The starting design was a 65-residue minibinder that laid its first helix and fourth strand against a bacterial protein of the flavin oxidoreductase / NADH oxidase family.

Target sequence: MLKPFKLGAYELPNRMVMAPLTRMRAKAGNIPQEMNEVYYTQRASAGLIISEATQILPQGLGYPNTPGIHSPEQIQGWKKITQAVHKNNGRIFLQLWHVGRISHPSLQPNGELPVAPSAIAPEGKANTFSGEQPFVTPRALETEEIPAIVEQYRQGAKNALEAGFNGVEIHSANGYLLDQFLHDGSNQRTDQYGGSIKNRARFLMEVVEAITSIWDADKVGVR

Starting binder: MKSLAEAMLDLLDEVEKSGKPVEVEYEDEKGTILPLLAEYKEDGVTLSATSKNGVFFQITIDNSN

The predicted pose of the binder on its target:
């Protein structure tokens, strides 16, 4: 039996939370489209829907055709979806995402390296437009770049509010960027973002703070 | 006055040093109280925030190498 899911102000009887599957069906410009709307509308009777993981900026892209939340067209596409879900008495949260090193230069803006806390390649292969490709060694983020990514999470939360979501979920699991900072195997930094538990958690806590400056904390989840 | 991030980091630091659960009530600028708890659990150090309607969020930080 799956345990009940609670996101602050929402208590859902009998586990009616639909954790979405990444569908890879966004159109050019990573815009959610009509098929995404149909998918979510058919599930509006769930107590709460958590969207597919949605990148906060182009750098956070790790899979072909995943939706974003960083352009006006993306916000408008999501707004149509949230309006349809609400019309069917549903509730939906946007899962905010940055894949970090779980990407490939062919998926990155200008063919640049994926970013990560440290220049350590993951095991396995990326899914690219040209099929599976080995993961590459990412570029370690400079200390001074991290506040800008925190701000992109804040802007993503703001865009989710504009798009009509009921709340947001921070994707800090599954080996993506935030999770990469949390674990010492992927985070070997020597600045204030590495080493101790406190330092490894710093980036995530700054993201939580930034997002809760936009959303009441009882409308913010962390995975 | 501490920010929310600073308050959460201080709790993590305190639980790591003491090994015992640490609770604090964080008050934002509007007077809203956010109860924070940090504690060791089976899978690592866990920080949670609770509302009257349940847990806002829960974060687990793995100590594995």
């Amino acid at each position: 039996m799956l345990k009940p899911f609670k996101l602050g102000a929402y208590e859902l009887p009998n586990r009616m939370v639909m954790a979405p599957l990444t569908r890879m069906r966004a159109k050019a410009g990573n815009i959610p489209q009509e098929m995404n709307e149909v998918y979510y509308t058919q599930r509006a009777s769930a107590g709460l829907i958590i969207s597919e993981a949605t990148q906060i900026l182009p750098q956070g892209l790790g899979y072909p055709n995943t939706p974003g939340i960083h352009s006006p067209e993306q916000i408008q596409g999501w707004k149509k979806i949230t309006q349809a879900v609400h019309k069917n008495n549903g509730r939906i949260f946007l899962q905010l995402w940055h894949v970090g090193r779980i990407s490939h230069p062919s998926l990155q803006p200008n063919g640049e390296l994926p970013v990560a806390p440290s220049a350590i390649a993951p095991e396995g292969k990326a899914n690219t437009f040209s099929g599976e490709q080995p993961f590459v060694t990412p570029r370690a983020l400079e200390t001074e770049e991290i506040p800008a990514i925190v701000e992109q999470y804040r802007q993503g939360a703001k865009n989710a509010l504009e798009a009509g979501f009921n709340g947001v979920e921070i994707h800090s699991a599954n080996g993506y960027l935030l999770d990469q900072f949390l674990h010492d195997g992927s985070n070997q930094r020597t600045d204030q973002y590495g080493g101790s538990i406190k330092n490894r958690a710093r980036f995530l806590m700054e993201v939580v703070e930034a997002i809760t400056s936009i959303w009441d904390a009882d409308k913010v989840g962390v995975r | 006055m501490k920010s929310l991030a600073e308050a959460m980091l201080d709790l993590l630091d305190e639980v790591e040093k003491s090994g015992k659960p640490v609770e604090v009530e964080y008050e934002d600028e509007k007077g809203t109280i956010l109860p924070l708890l940090a504690e060791y659990k089976e899978d690592g150090v866990t920080l949670s925030a609770t509302s009257k309607n349940g847990v806002f969020f829960q974060i687990t930080i793995d100590n594995s190498n």

All structures and binding effects here were computed, not measured.

The binder's S3 and the backbone of L4 and A5 hydrogen-bonded to target E209. Along the helix, A5, M8 and L9 gathered around target M205, while D13 and E16 reached target K198 and I197. On the strand, F57, I59 and I61 covered a hydrophobic stretch running from target V208 and V222 to L182 and I197, and D62 sat against target H183. Each mutant was made from the baseline, the best design up to that point, and compared with it.

## L9R/I61V

With L9R/I61V in place, the binder was predicted to underperform the baseline by a wide margin. L9 had lain against target K198, A201, R202 and M205, and I61 against L182, I197 and A201. The mutant could not be placed reliably, so there were no new contacts to read. Arginine may have been repelled by the basic neighbours, or valine may have underfilled its patch.

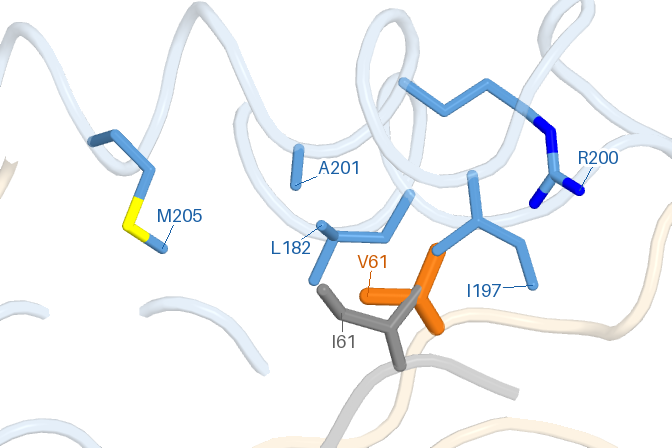
I61V near target L182, I197, R200, A201 and M205, with the old side chain gray, the new one orange and target residues blue. These views use one predicted model apiece and draw its polar contacts as dashes; some don't hold up in repeat predictions, and the text doesn't count them.

## D62P

For D62P, the computed verdict on binding was a large improvement over the baseline. Proline kept the strand's contact with target H183 and its backbone hydrogen bond to R200, and also reached L182. In the binder's tail, S64 gained a hydrogen bond to target R200, and the N65 backbone one to target D184. The nonpolar ring probably suited L182, and its rigidity may have steered the tail. The swap was carried forward.

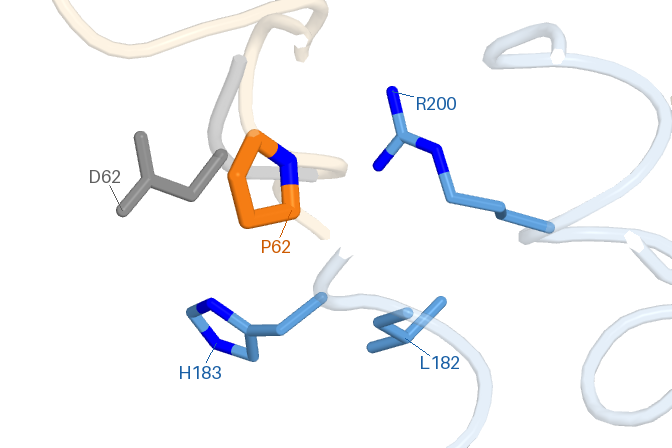
D62P beside target L182, H183 and R200.

## L9V/S64A

After L9V/S64A, predicted affinity for the target was higher. The smaller valine still touched target K198, R202 and M205, while alanine traded serine's hydrogen bond to target R200 for packing against D184. On the helix, L12 now met target K198, D13 formed a salt bridge with it, and E16 reached target S196. Perhaps valine let the helix settle closer, though the two effects could not be separated. Both swaps joined the baseline.

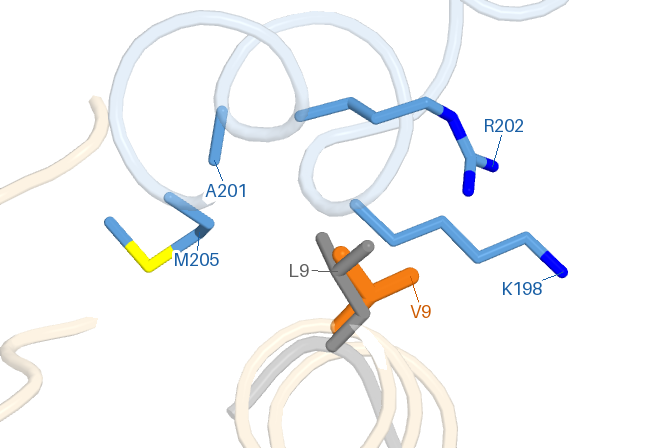
L9V among target K198, A201, R202 and M205.

## S3F/F57T

Carrying S3F/F57T, the binder was expected to fall far short of the baseline. F3 only grazed target E209, where serine had made a hydrogen bond. T57 still touched target V222 and bonded to its backbone, but lost V208. Losing either the polar anchor or the hydrophobic cover could explain the drop.

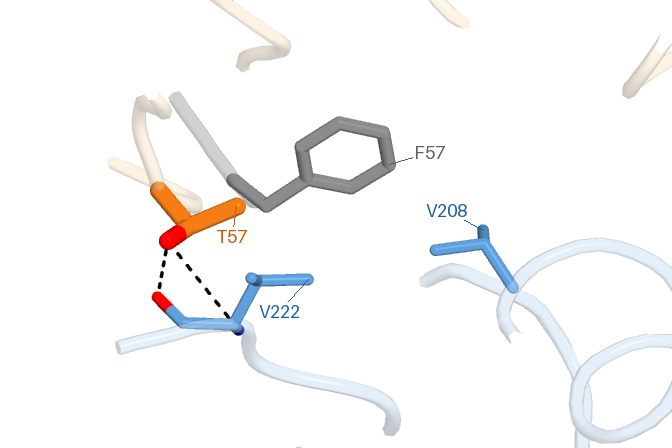
F57T with target V208 and V222.

## M8W/Y40W

The prediction for M8W/Y40W was much weaker binding than the baseline's. W8 kept target M205 but lost V208, while W40, on the second strand, made fuller contact with target I197 than tyrosine had. Binder L4 left target E209, suggesting that added bulk had displaced the start of the helix. A new salt bridge from binder K30 to target D216 evidently did not compensate.

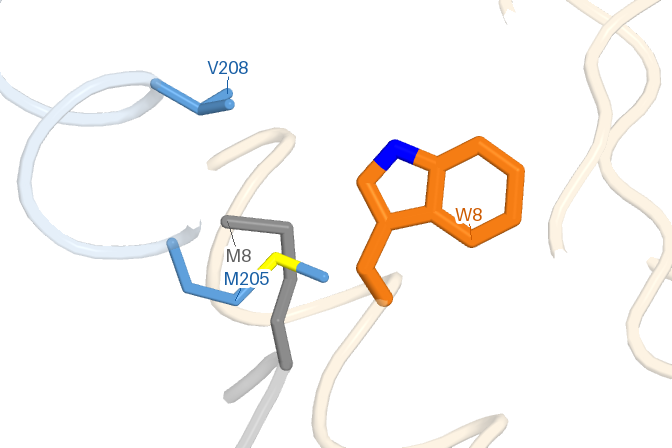
M8W next to target M205 and V208.

## V9W/N53D

After V9W/N53D, modelled affinity was far lower. Tryptophan touched the same target residues as valine, but binder L4 again came away from target E209. In its loop, N53 had hydrogen-bonded to target K6 and D218, whereas aspartate made no lasting contact. Repulsion from D218 and crowding under the helix were both plausible causes.

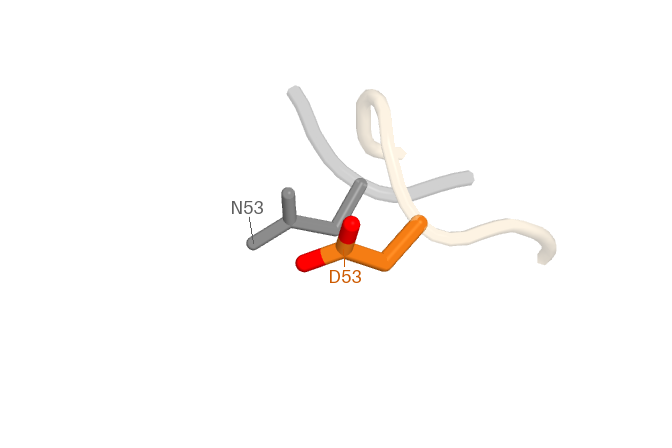
N53D, with the old binder laid onto the new pose and no target residue close enough to draw.

## N65S

With N65S in place, the binder was predicted to roughly match the baseline. The terminal serine kept the backbone hydrogen bond to target D184 and added one from its hydroxyl, but binder A64 lost its contact with D184. It looked like an even trade, and the baseline kept asparagine.

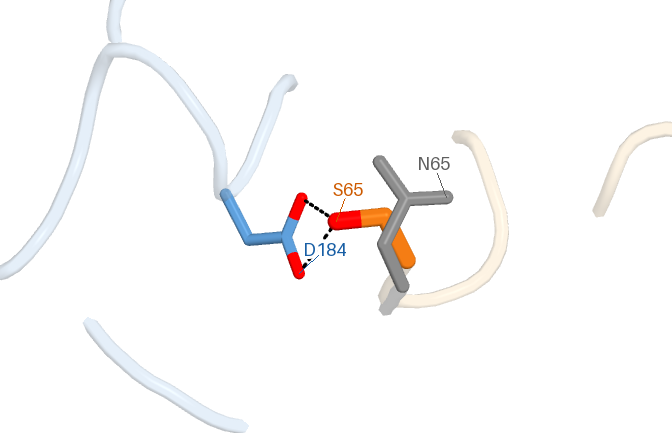
N65S beside target D184.

## V9Q/A64K

For V9Q/A64K, computed binding came out greatly weakened. Glutamine bonded to the backbone of target K198 but gave up M205, and binder E16 lost target S196 and I197. In the tail, lysine kept target D184 and added G195. A polar amide was probably a poor partner for M205, though lysine may have shared the blame.

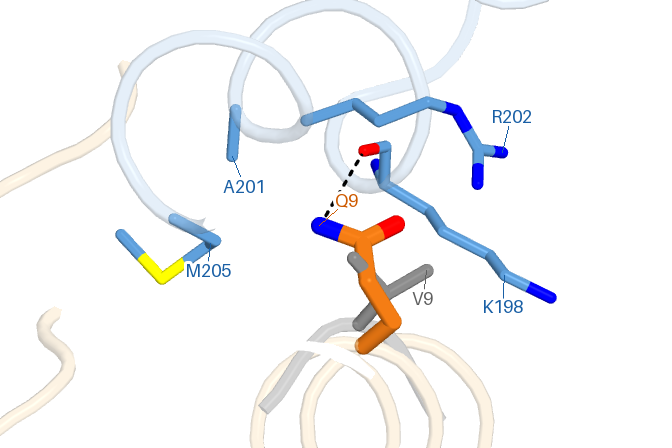
V9Q among target K198, A201, R202 and M205.

## D13M/F56L

Following D13M/F56L, predicted affinity fell steeply. Methionine still lay against target K198 but, being uncharged, could not form the salt bridge, and binder E16 and L47 also lost contacts. L56 touched target A217 and D218, whereas F56 had no stable partner in this baseline. The missing charge pair was a likely cause, but was not tested alone.

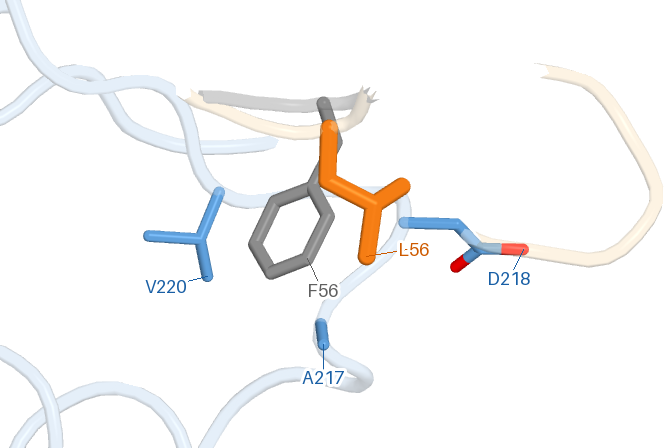
F56L near target A217, D218 and V220.

## D13E

With D13E, the binder was expected to perform about as well as the baseline. Glutamate preserved both the packing and the salt bridge with target K198, although binder E16 lost target S196. Charge seemed to matter more than length here. The swap was not kept.

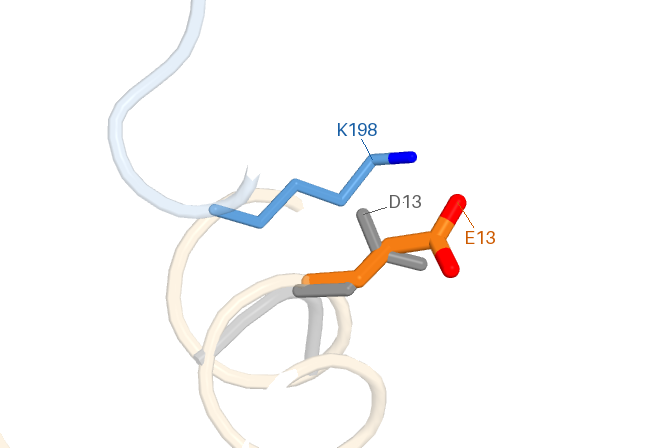
D13E facing target K198.

## D43N/F57M

The computed verdict on D43N/F57M was improved binding. Loop position 43 had no persistent target contact before or after. M57 kept target V222 and exchanged V208 for M205. Its neighbour F56 now packed against target V220 and paired backbone to backbone with V222, while binder S51 reached target A217. Flexible methionine may have let the strand seat better, although an indirect effect of D43N could not be excluded. Both swaps were carried forward.

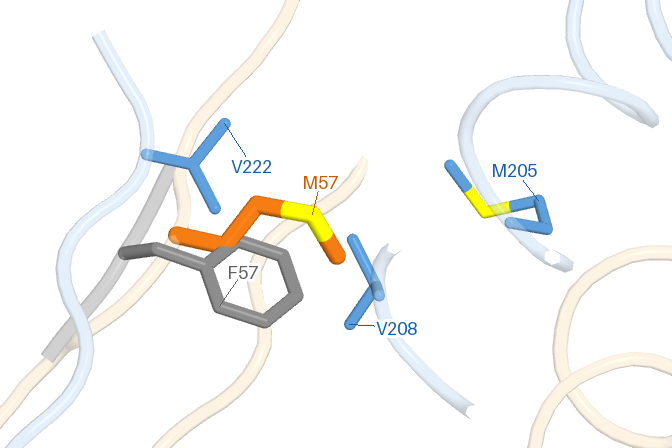
F57M with target M205, V208 and V222.

## N53H

After N53H, predicted affinity was about the same. Histidine kept the hydrogen bond to target D218 and added packing there, while still touching target G8 but no longer bonding to its backbone. Another hydrogen-bond donor apparently served equally well, and the baseline stood.

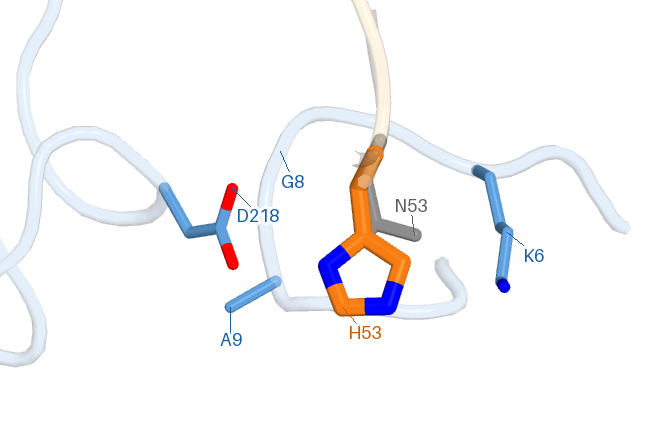
N53H near target K6, G8, A9 and D218.

## S3T/F56L

With S3T/F56L in place, the binder was predicted to underperform the baseline. Threonine retained the hydrogen bond to target E209. Leucine kept the backbone pairing with target V222 but lost the ring's packing against V208, T212, A217 and V220. The binder shifted, and its L4 left target E209. The lost aromatic packing seemed the likelier cause, though branched threonine could have disturbed the start of the helix.

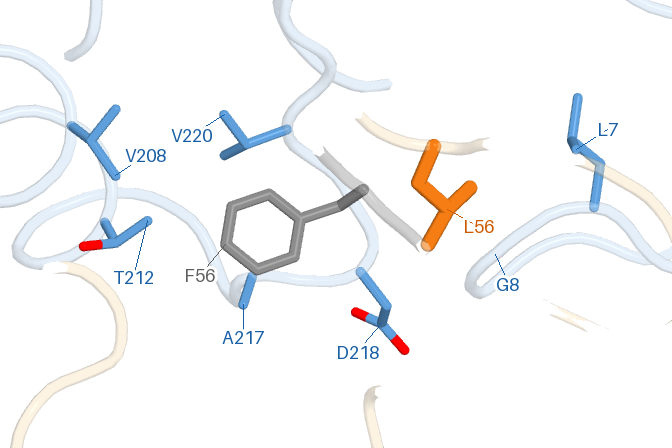
F56L amid target L7, G8, V208, T212, A217, D218 and V220.

## N53H/N63F

For N53H/N63F, modelled binding was essentially unchanged. Like asparagine, histidine bonded to target D218 and the backbone of target G8. F63 rested on target I197, which N63 had only brushed, but binder E16 lost its hydrogen bond there and P62 lost target L182. Gains and losses seemed to cancel, and neither swap was kept.

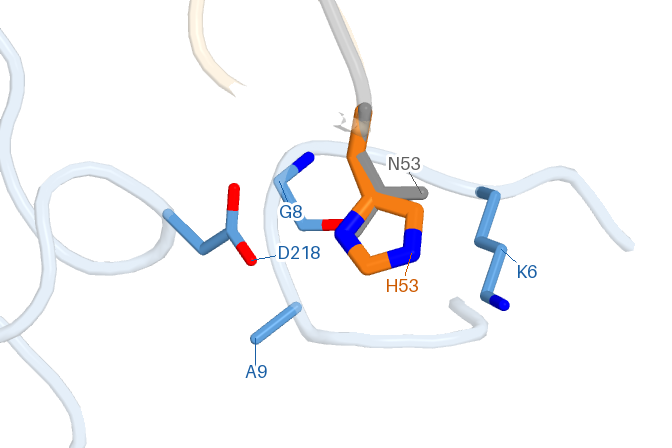
N53H with target K6, G8, A9 and D218.

## N65K

After N65K, expected affinity stayed about level with the baseline. Lysine made the same backbone hydrogen bond to target D184 as asparagine and serine had, probably explaining why the side chain mattered little. The baseline was retained.

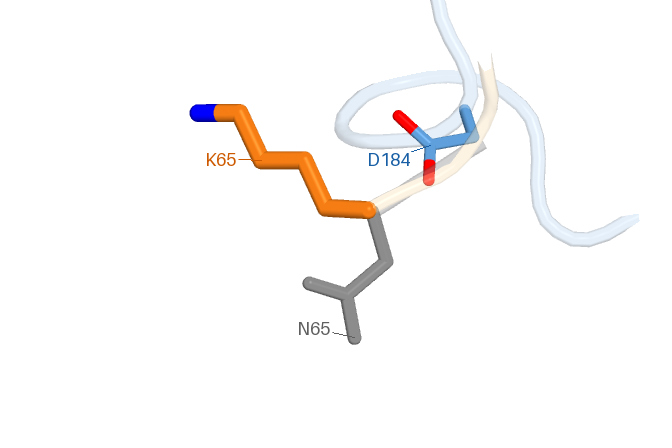
N65K beside target D184.

## What the target wants

The best design carried L9V/D43N/F57M/D62P/S64A. It was predicted to bind far better than the start, with a confidently modelled interface.

Final binder: MKSLAEAMVDLLDEVEKSGKPVEVEYEDEKGTILPLLAEYKENGVTLSATSKNGVFMQITIPNAN

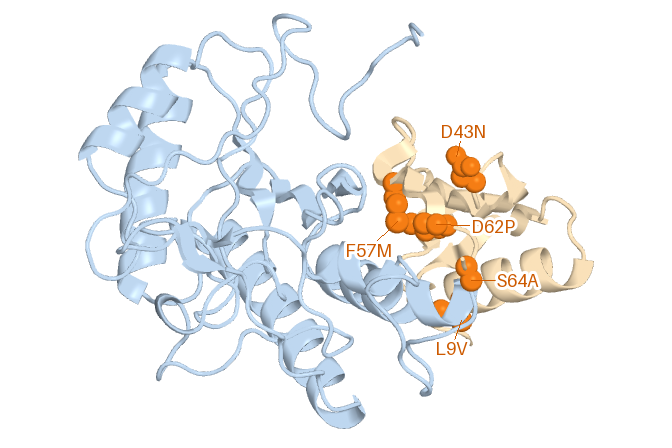
The final complex, with the target pale blue, the binder pale orange and side chains that differ from the start as orange spheres.

The predictions favored a helix with a hydrophobic middle and polar anchors at both ends. Binder S3 and the backbone of L4 and A5 held target E209, while an acid of either length at position 13 paired with target K198. Between them, A5, M8 and a compact nonpolar residue at 9 covered target M205.

On the binder's strand, they favored an aromatic ring at 56, a flexible hydrophobic residue at 57, aliphatic packing at 59 and 61, and proline at 62, the only swap shown to help by itself. Position 53 accepted asparagine or histidine beside target D218, and position 65 tolerated each side chain tried.

The changes to avoid were all inferred from paired swaps: a large ring at 3, tryptophan at 8, bulky or polar residues at 9, loss of the acid at 13, an acid at 53, leucine at 56 and a small polar residue at 57. New contacts tended not to improve predicted binding when the helix lost its anchors in exchange.